# Editing a nanobody against an ArsR family regulator

The target is an ArsR family transcriptional regulator: MDVFEAVAEPHRRALLDLLVERERAAGELVACLPDLSQPAVSRHLRILREVGLVEMRPDGQRRMYALRADGLVEIDEWISRYRRYWPTHLDAIERHLADTHGTEKGVQKP

The starting nanobody, numbered sequentially along its chain: DVQLQESGGGSVQAGGSLTLSCTASGLDTRFYVMGWYRQAPGKERELIATIFTLGTILYKDSVQGRFIITRDNTGDNTKSTVTLQMNRLKPEDTAVYYCNTYNLRTGEQTWGQGTRVTVSS

Predicted complex (target, then binder):
Amino acid sequence: MDVFEAVAEPHRRALLDLLVERERAAGELVACLPDLSQPAVSRHLRILREVGLVEMRPDGQRRMYALRADGLVEIDEWISRYRRYWPTHLDAIERHLADTHGTEKGVQKP
Amino acid sequence: DVQLQESGGGSVQAGGSLTLSCTASGLDTRFYVMGWYRQAPGKERELIATIFTLGTILYKDSVQGRFIITRDNTGDNTKSTVTLQMNRLKPEDTAVYYCNTYNLRTGEQTWGQGTRVTVSS
Repeated sequence: MDVFEAVAEPHRRALLDLLVERERAAGELVACLPDLSQPAVSRHLRILREVGLVEMRPDGQRRMYALRADGLVEIDEWISRYRRYWPTHLDAIERHLADTHGTEKGVQKP
Repeated sequence: DVQLQESGGGSVQAGGSLTLSCTASGLDTRFYVMGWYRQAPGKERELIATIFTLGTILYKDSVQGRFIITRDNTGDNTKSTVTLQMNRLKPEDTAVYYCNTYNLRTGEQTWGQGTRVTVSS
């Protein structure tokens, strides 16, 4: 299973979203997902670990899961080829910064 | 401080439809997962639908295909309105429905006051 196949499944995307801001224990993740048992969540987390998107750290009797940021590089490289087809939040930030700095740059043109 | 306003609900015959709405304010919508729970008489509160910050949607199996959750955030990310459209309602859907927010940064949850839905045979 590759990273693209891993993120196609919506429970795994939800797990990644839950891990964006901080690491979490498996029990905390189970509580946020409808109809998933702890064994089912553990299977999803194992898949995410195997493709390099998540790492696990023991904390006493608990297993803490965290997002592994460099695991997303392949997806980022792939999607970047297509980003020109739609303005994004980044494009809006760039336009804002250009508008702010464009006042100063207007001197370079007649 | 997160504040939730729920609306909708009421009584309907089996096979009917209802729409619940919940508006969350006092938050940064980019960091809050929103969802709906329900609690039937004598049962534990259960999570039935969740919509995540990047748009992933998960449903409990018992409502999959009948219920539709949607989320609309204001452009300044200060308000989020979540709607639960409930179709082909069954008597077992009778419950108090609670809007819920989950803060991705702190783990703090905020609950709506509850909205009663009654489905009669």

All structures here are computed, and every statement about binding is a prediction from a modelled interface, not a measurement.

## The binder's CDR loops

The first candidate is Phe52→Ile, in the binder's CDR2, where the phenyl ring rests on Ala14, Asp17 and Leu18 of a target helix. Swapping in isoleucine is predicted to make a much weaker binder, and no reliable pose emerges. A short, branched side chain probably cannot cover the surface that the flat ring does. The starting design remains the baseline, the best design so far.

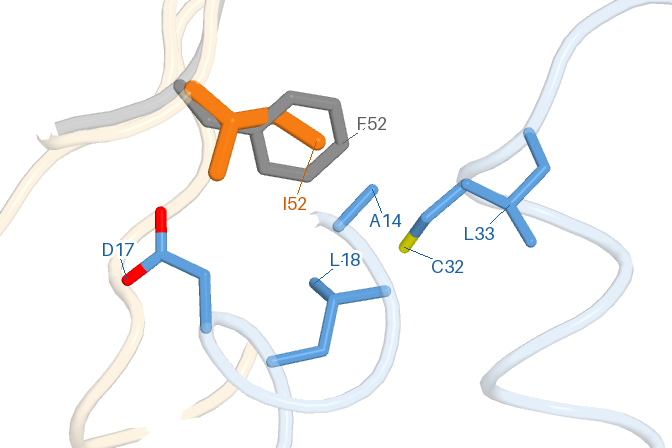
Phe52→Ile near target Ala14, Asp17 and Leu18, with the old side chain gray, the new one orange and target residues blue. Dashes in these pictures mark polar contacts in a single prediction; some don't hold up in repeat predictions, and the text doesn't count them.

Thr106→Asp changes a CDR3 residue that only grazes the target's Arg22. Predicted binding holds steady, and the edit is not kept. Aspartate could in principle pair with arginine, but it makes no lasting target contact, suggesting that this position lies at the margin of the interface.

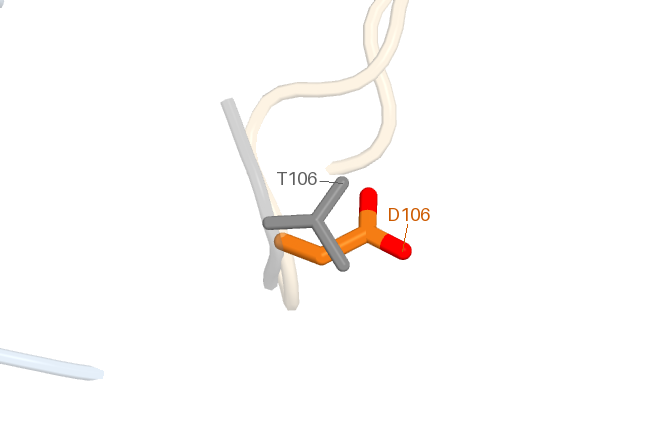
Thr106→Asp, with no target residue close enough to draw.

Thr50→Ser removes a methyl group from a CDR2 residue that brushes the target's Cys32 and Pro34. Following this edit, the binder is expected to bind about as tightly as the baseline, which stays. Serine still brushes Cys32, and the binder's Thr56 gains a hydrogen bond to target Arg13. The methyl apparently contributes little.

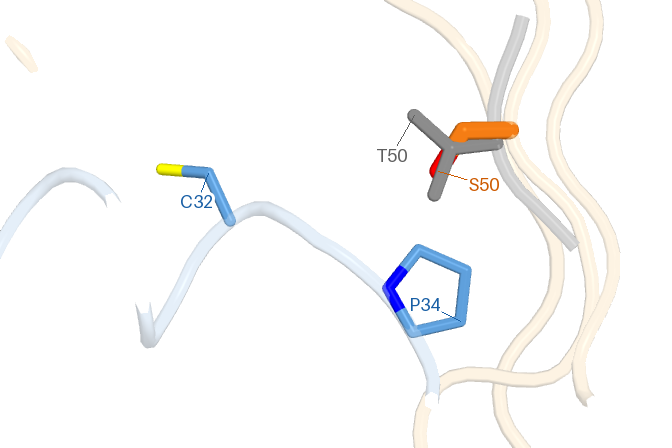
Thr50→Ser beside target Cys32 and Pro34.

Tyr102→Trp alters a CDR3 residue that lies against the target's Arg24 and Cys32 and hydrogen-bonds to Arg24 and Glu28. Tryptophan is predicted to leave the binder far weaker, with no dependable pose, and is dropped. The indole lacks tyrosine's hydroxyl and may be too bulky for this space.

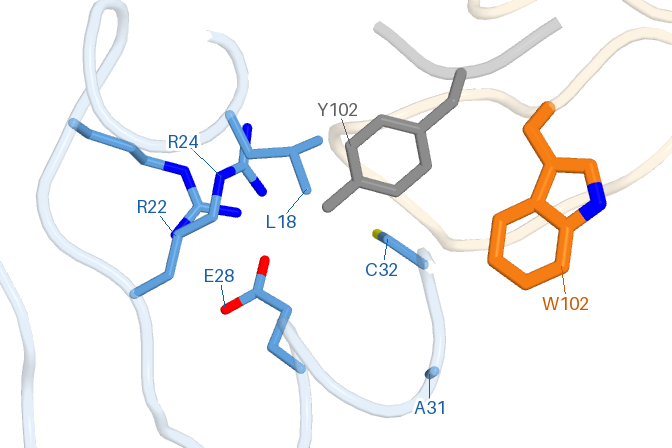
Tyr102→Trp among target residues including Arg24, Glu28 and Cys32.

In CDR1, Phe31→Tyr adds a hydroxyl to a ring that leans on the target's Glu21. Modelled binding is essentially level with the baseline, so phenylalanine stays. Tyrosine makes the same contact without adding a hydrogen bond, which suggests that the ring does the work.

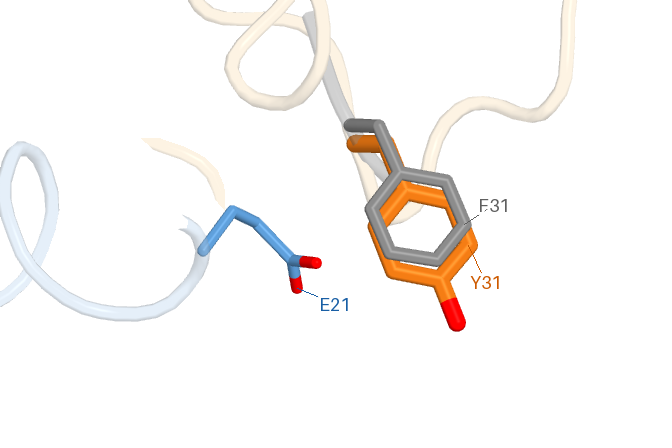
Phe31→Tyr against target Glu21.

## CDR2 along the target helix

Leu58→Ile reshapes a CDR2 side chain that touches the target's Pro10, His11, Ala14 and Pro34. Following this edit, the binder is predicted to bind more tightly, and the candidate becomes the baseline. Ile58 keeps only Pro10 and His11, while the binder's Thr56 trades Pro10 for Ala14 and its Tyr102 loses both packing and hydrogen bonding with target Arg24. These contacts do not readily explain the gain, though branching nearer the backbone may help CDR2 settle against the helix.

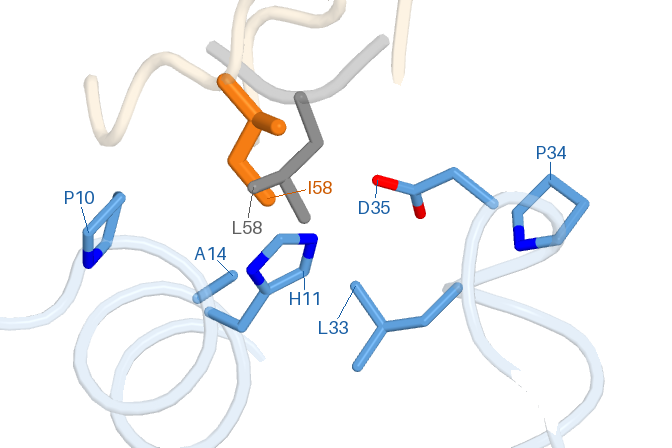
Leu58→Ile near target Pro10, His11, Ala14 and Pro34.

Phe52→Trp enlarges the binder's ring, which in this baseline sits on the target's Ala14, Leu18 and Leu33. Swapping in tryptophan is expected to give a much weaker binder, and it is discarded. Trp52 keeps those partners and adds Asp17, but the pose shifts: the binder's Thr56 leaves Ala14 for Pro10 and hydrogen-bonds to Arg13. The larger ring seems to fit only by displacing the binder, so an added contact need not mean a better interface.

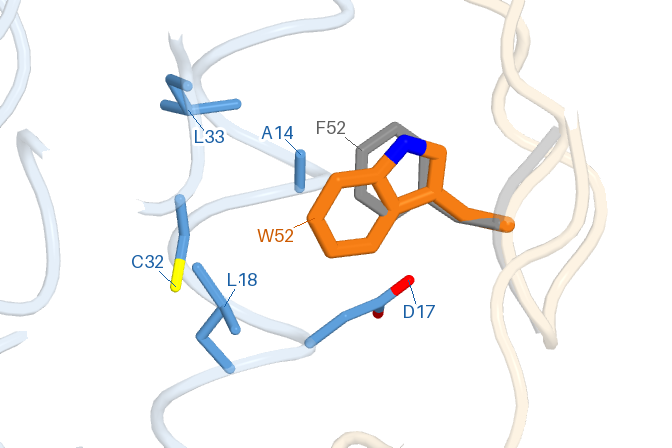
Phe52→Trp with target Ala14, Asp17, Leu18 and Leu33, the old binder laid onto the new pose.

Phe52→Val puts a small side chain in place of the same ring over Ala14, Leu18 and Leu33. Predicted binding deteriorates sharply, and the baseline stands. No credible pose forms, probably because valine, like isoleucine, leaves this largely nonpolar patch underfilled.

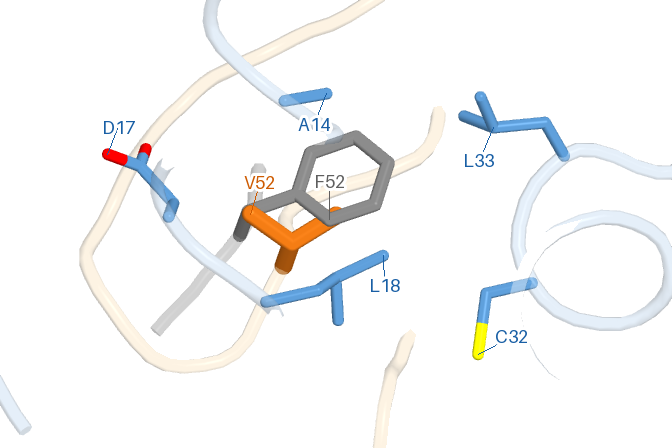
Phe52→Val facing target Ala14, Leu18 and Leu33.

## Contacts around Cys32, Pro10 and Asp17

Tyr102→Leu replaces a CDR3 ring whose only steady partner is now the target's Cys32. With this edit, the binder is expected to bind far less tightly, so tyrosine stays. Leucine still lies against Cys32, and the contacts leave the loss unexplained.

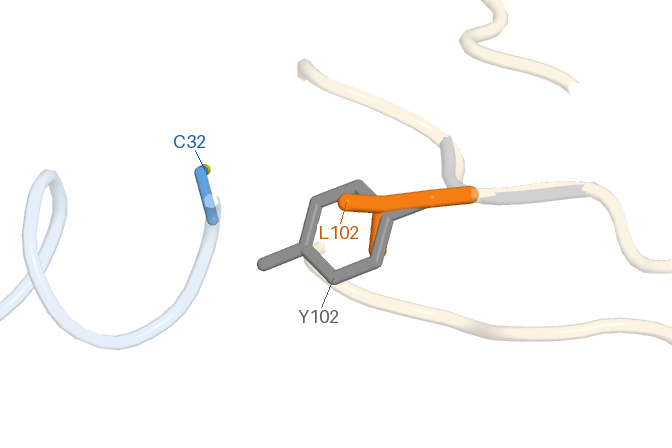
Tyr102→Leu beside target Cys32, the old binder laid onto the new pose.

Ile58→Tyr brings an aromatic ring to the binder position that meets the target's Pro10 and His11. The swap is predicted to produce a far weaker binder and is not carried forward. The model finds no trustworthy pose, perhaps because a long, rigid ring crowds the start of the target helix.

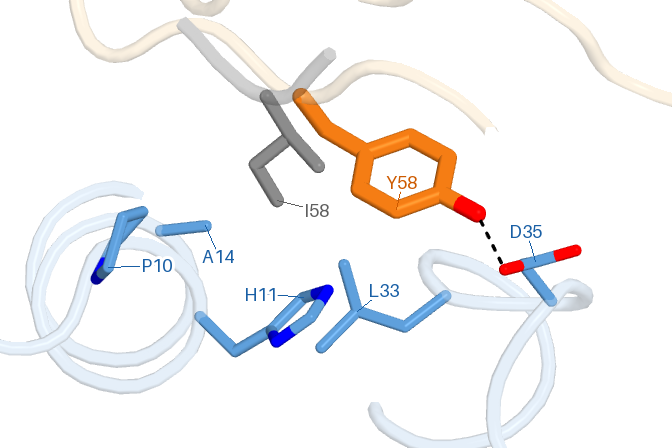
Ile58→Tyr near target Pro10, His11 and Ala14.

Ile58→Thr keeps the branched shape at Pro10 and His11 but makes it smaller and polar. Computed binding falls steeply against the baseline, which is retained. Again there is no reliable pose. Branching alone is evidently not enough, and the position seems to need the nonpolar volume of leucine or isoleucine.

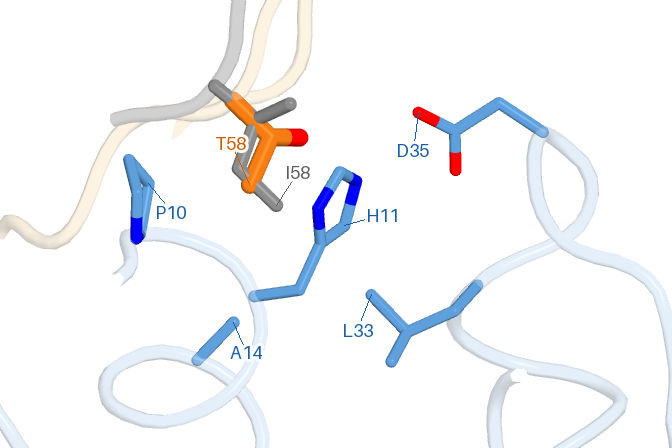
Ile58→Thr near target Pro10, His11 and Ala14.

Gly55→Thr adds a side chain to a CDR2 residue that just skims the target's Asp17. Following this edit, the binder is predicted to hold the target much less tightly, and glycine stays. Thr55 finds no stable partner, although the binder's Thr56 picks up Pro10 and a hydrogen bond to Arg13, and its framework Asp61 meets the like-charged target Asp35. Glycine can adopt backbone angles that strain threonine, so the edit may distort the loop.

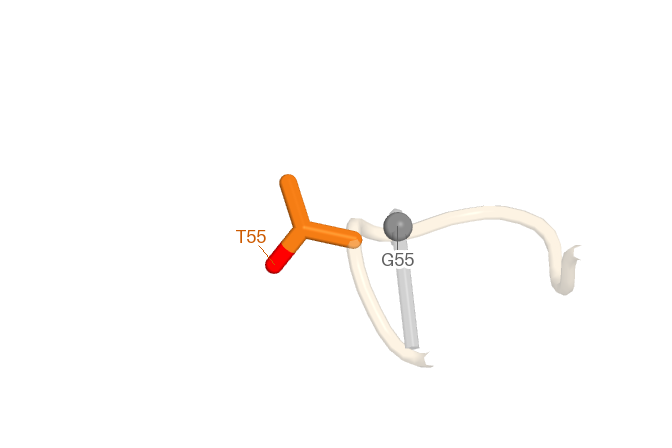
Gly55→Thr, with the old binder laid onto the new pose and no target residue close enough to draw.

## The surface around Leu18 and Glu21

Phe52→Leu offers the target's Ala14, Leu18 and Leu33 a flexible aliphatic chain instead of the binder's ring. Leucine is expected to leave the binder much weaker and is set aside. As with isoleucine and valine, no convincing pose appears. Hydrophobicity alone seems insufficient without the reach and flat face of a ring.

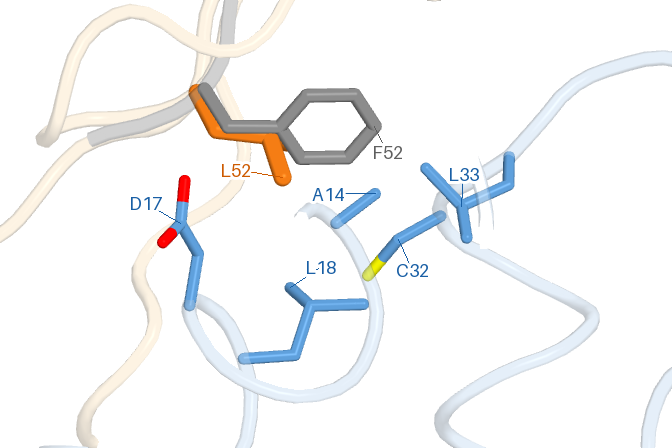
Phe52→Leu facing target Ala14, Leu18 and Leu33.

Phe31→Trp widens the CDR1 ring that rests on the target's Glu21. Predicted binding drops far below the baseline, and the edit is rejected. The complex has no dependable pose. Since tyrosine is tolerated here, the likely difficulty is the width of the fused rings.

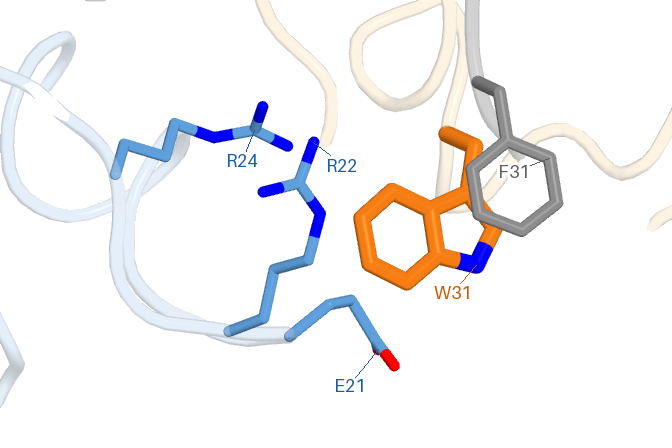
Phe31→Trp near target Glu21, Arg22 and Arg24.

Phe52→Tyr adds a hydroxyl to the binder's ring over Ala14, Leu18 and Leu33. After this edit, the binder is expected to bind more tightly, and it becomes the baseline. Tyr52 keeps those contacts, also touches Asp17, and hydrogen-bonds to the backbone of target Cys32. The binder's Leu104 gains packing against Arg24 as well. Tyrosine probably succeeds by preserving the ring's fit while placing its polar tip within reach of a partner.

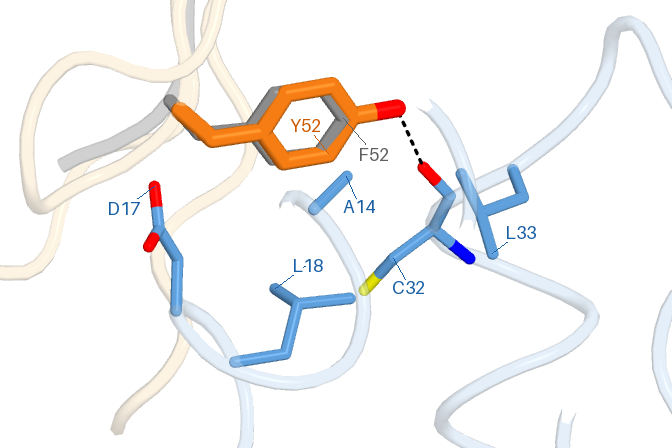
Phe52→Tyr among target Ala14, Asp17, Leu18, Cys32 and Leu33.

Leu104→Ile changes a CDR3 residue that nestles against the target's Leu18 and Arg24 and forms a backbone hydrogen bond with Arg24. Swapping in isoleucine is predicted to make a stronger binder, and the edit joins Ile58 and Tyr52 in the baseline. The contacts are unchanged and do not explain the gain. One possibility is that branching near the backbone steadies the loop.

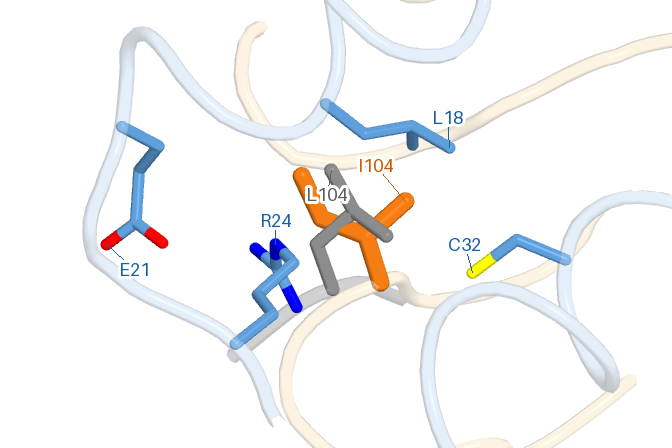
Leu104→Ile beside target Leu18 and Arg24.

Tyr102→Leu now returns on this baseline, where the binder's tyrosine still rests on target Cys32. Modelled binding holds about steady, and tyrosine is retained. Leucine again keeps the Cys32 contact, yet the earlier large penalty is gone. Tyr52 and Ile104 may make the interface less dependent on this ring, although the comparison cannot say which matters. An edit's effect can depend on the residues around it.

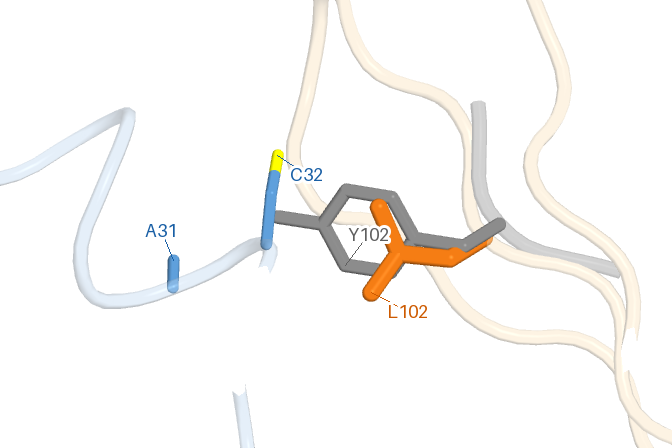
Tyr102→Leu beside target Ala31 and Cys32.

## The whole interface

The best design carries Leu58→Ile + Phe52→Tyr + Leu104→Ile. It is predicted to bind far better than the starting nanobody, and its interface is modelled with confidence.

Its sequence is: DVQLQESGGGSVQAGGSLTLSCTASGLDTRFYVMGWYRQAPGKERELIATIYTLGTIIYKDSVQGRFIITRDNTGDNTKSTVTLQMNRLKPEDTAVYYCNTYNIRTGEQTWGQGTRVTVSS

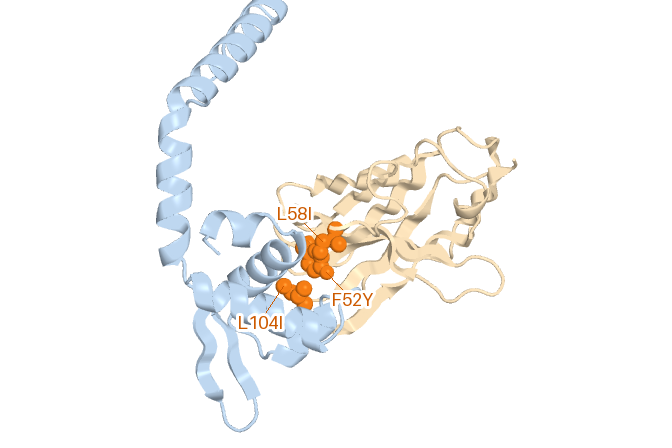
The final complex, with the target pale blue, the binder pale orange and the side chains that differ from the start as orange spheres.

The predictions favor a binder that covers the target's helix from Pro10 to Glu21 and the nearby Arg24 and Cys32 to Pro34. Binder position 52 does best with tyrosine, whose ring covers Ala14, Asp17, Leu18 and Leu33 while it hydrogen-bonds to the Cys32 backbone. Positions 58 and 104 favor medium-sized nonpolar side chains, isoleucine over leucine, against Pro10 and His11 and against Leu18 and Arg24 respectively. Position 31 accepts phenylalanine or tyrosine at Glu21, and tyrosine is the most dependable choice at 102, against Cys32.

In the final model, the binder's Leu54 and Thr56 also hydrogen-bond to Asp17, its Arg105 forms a salt bridge with Glu21, and its framework Leu47 touches Pro34, though no edit tests these residues. The predictions argue against tryptophan at 31, 52 or 102, aliphatic side chains at 52, tyrosine or threonine at 58, and threonine in place of Gly55.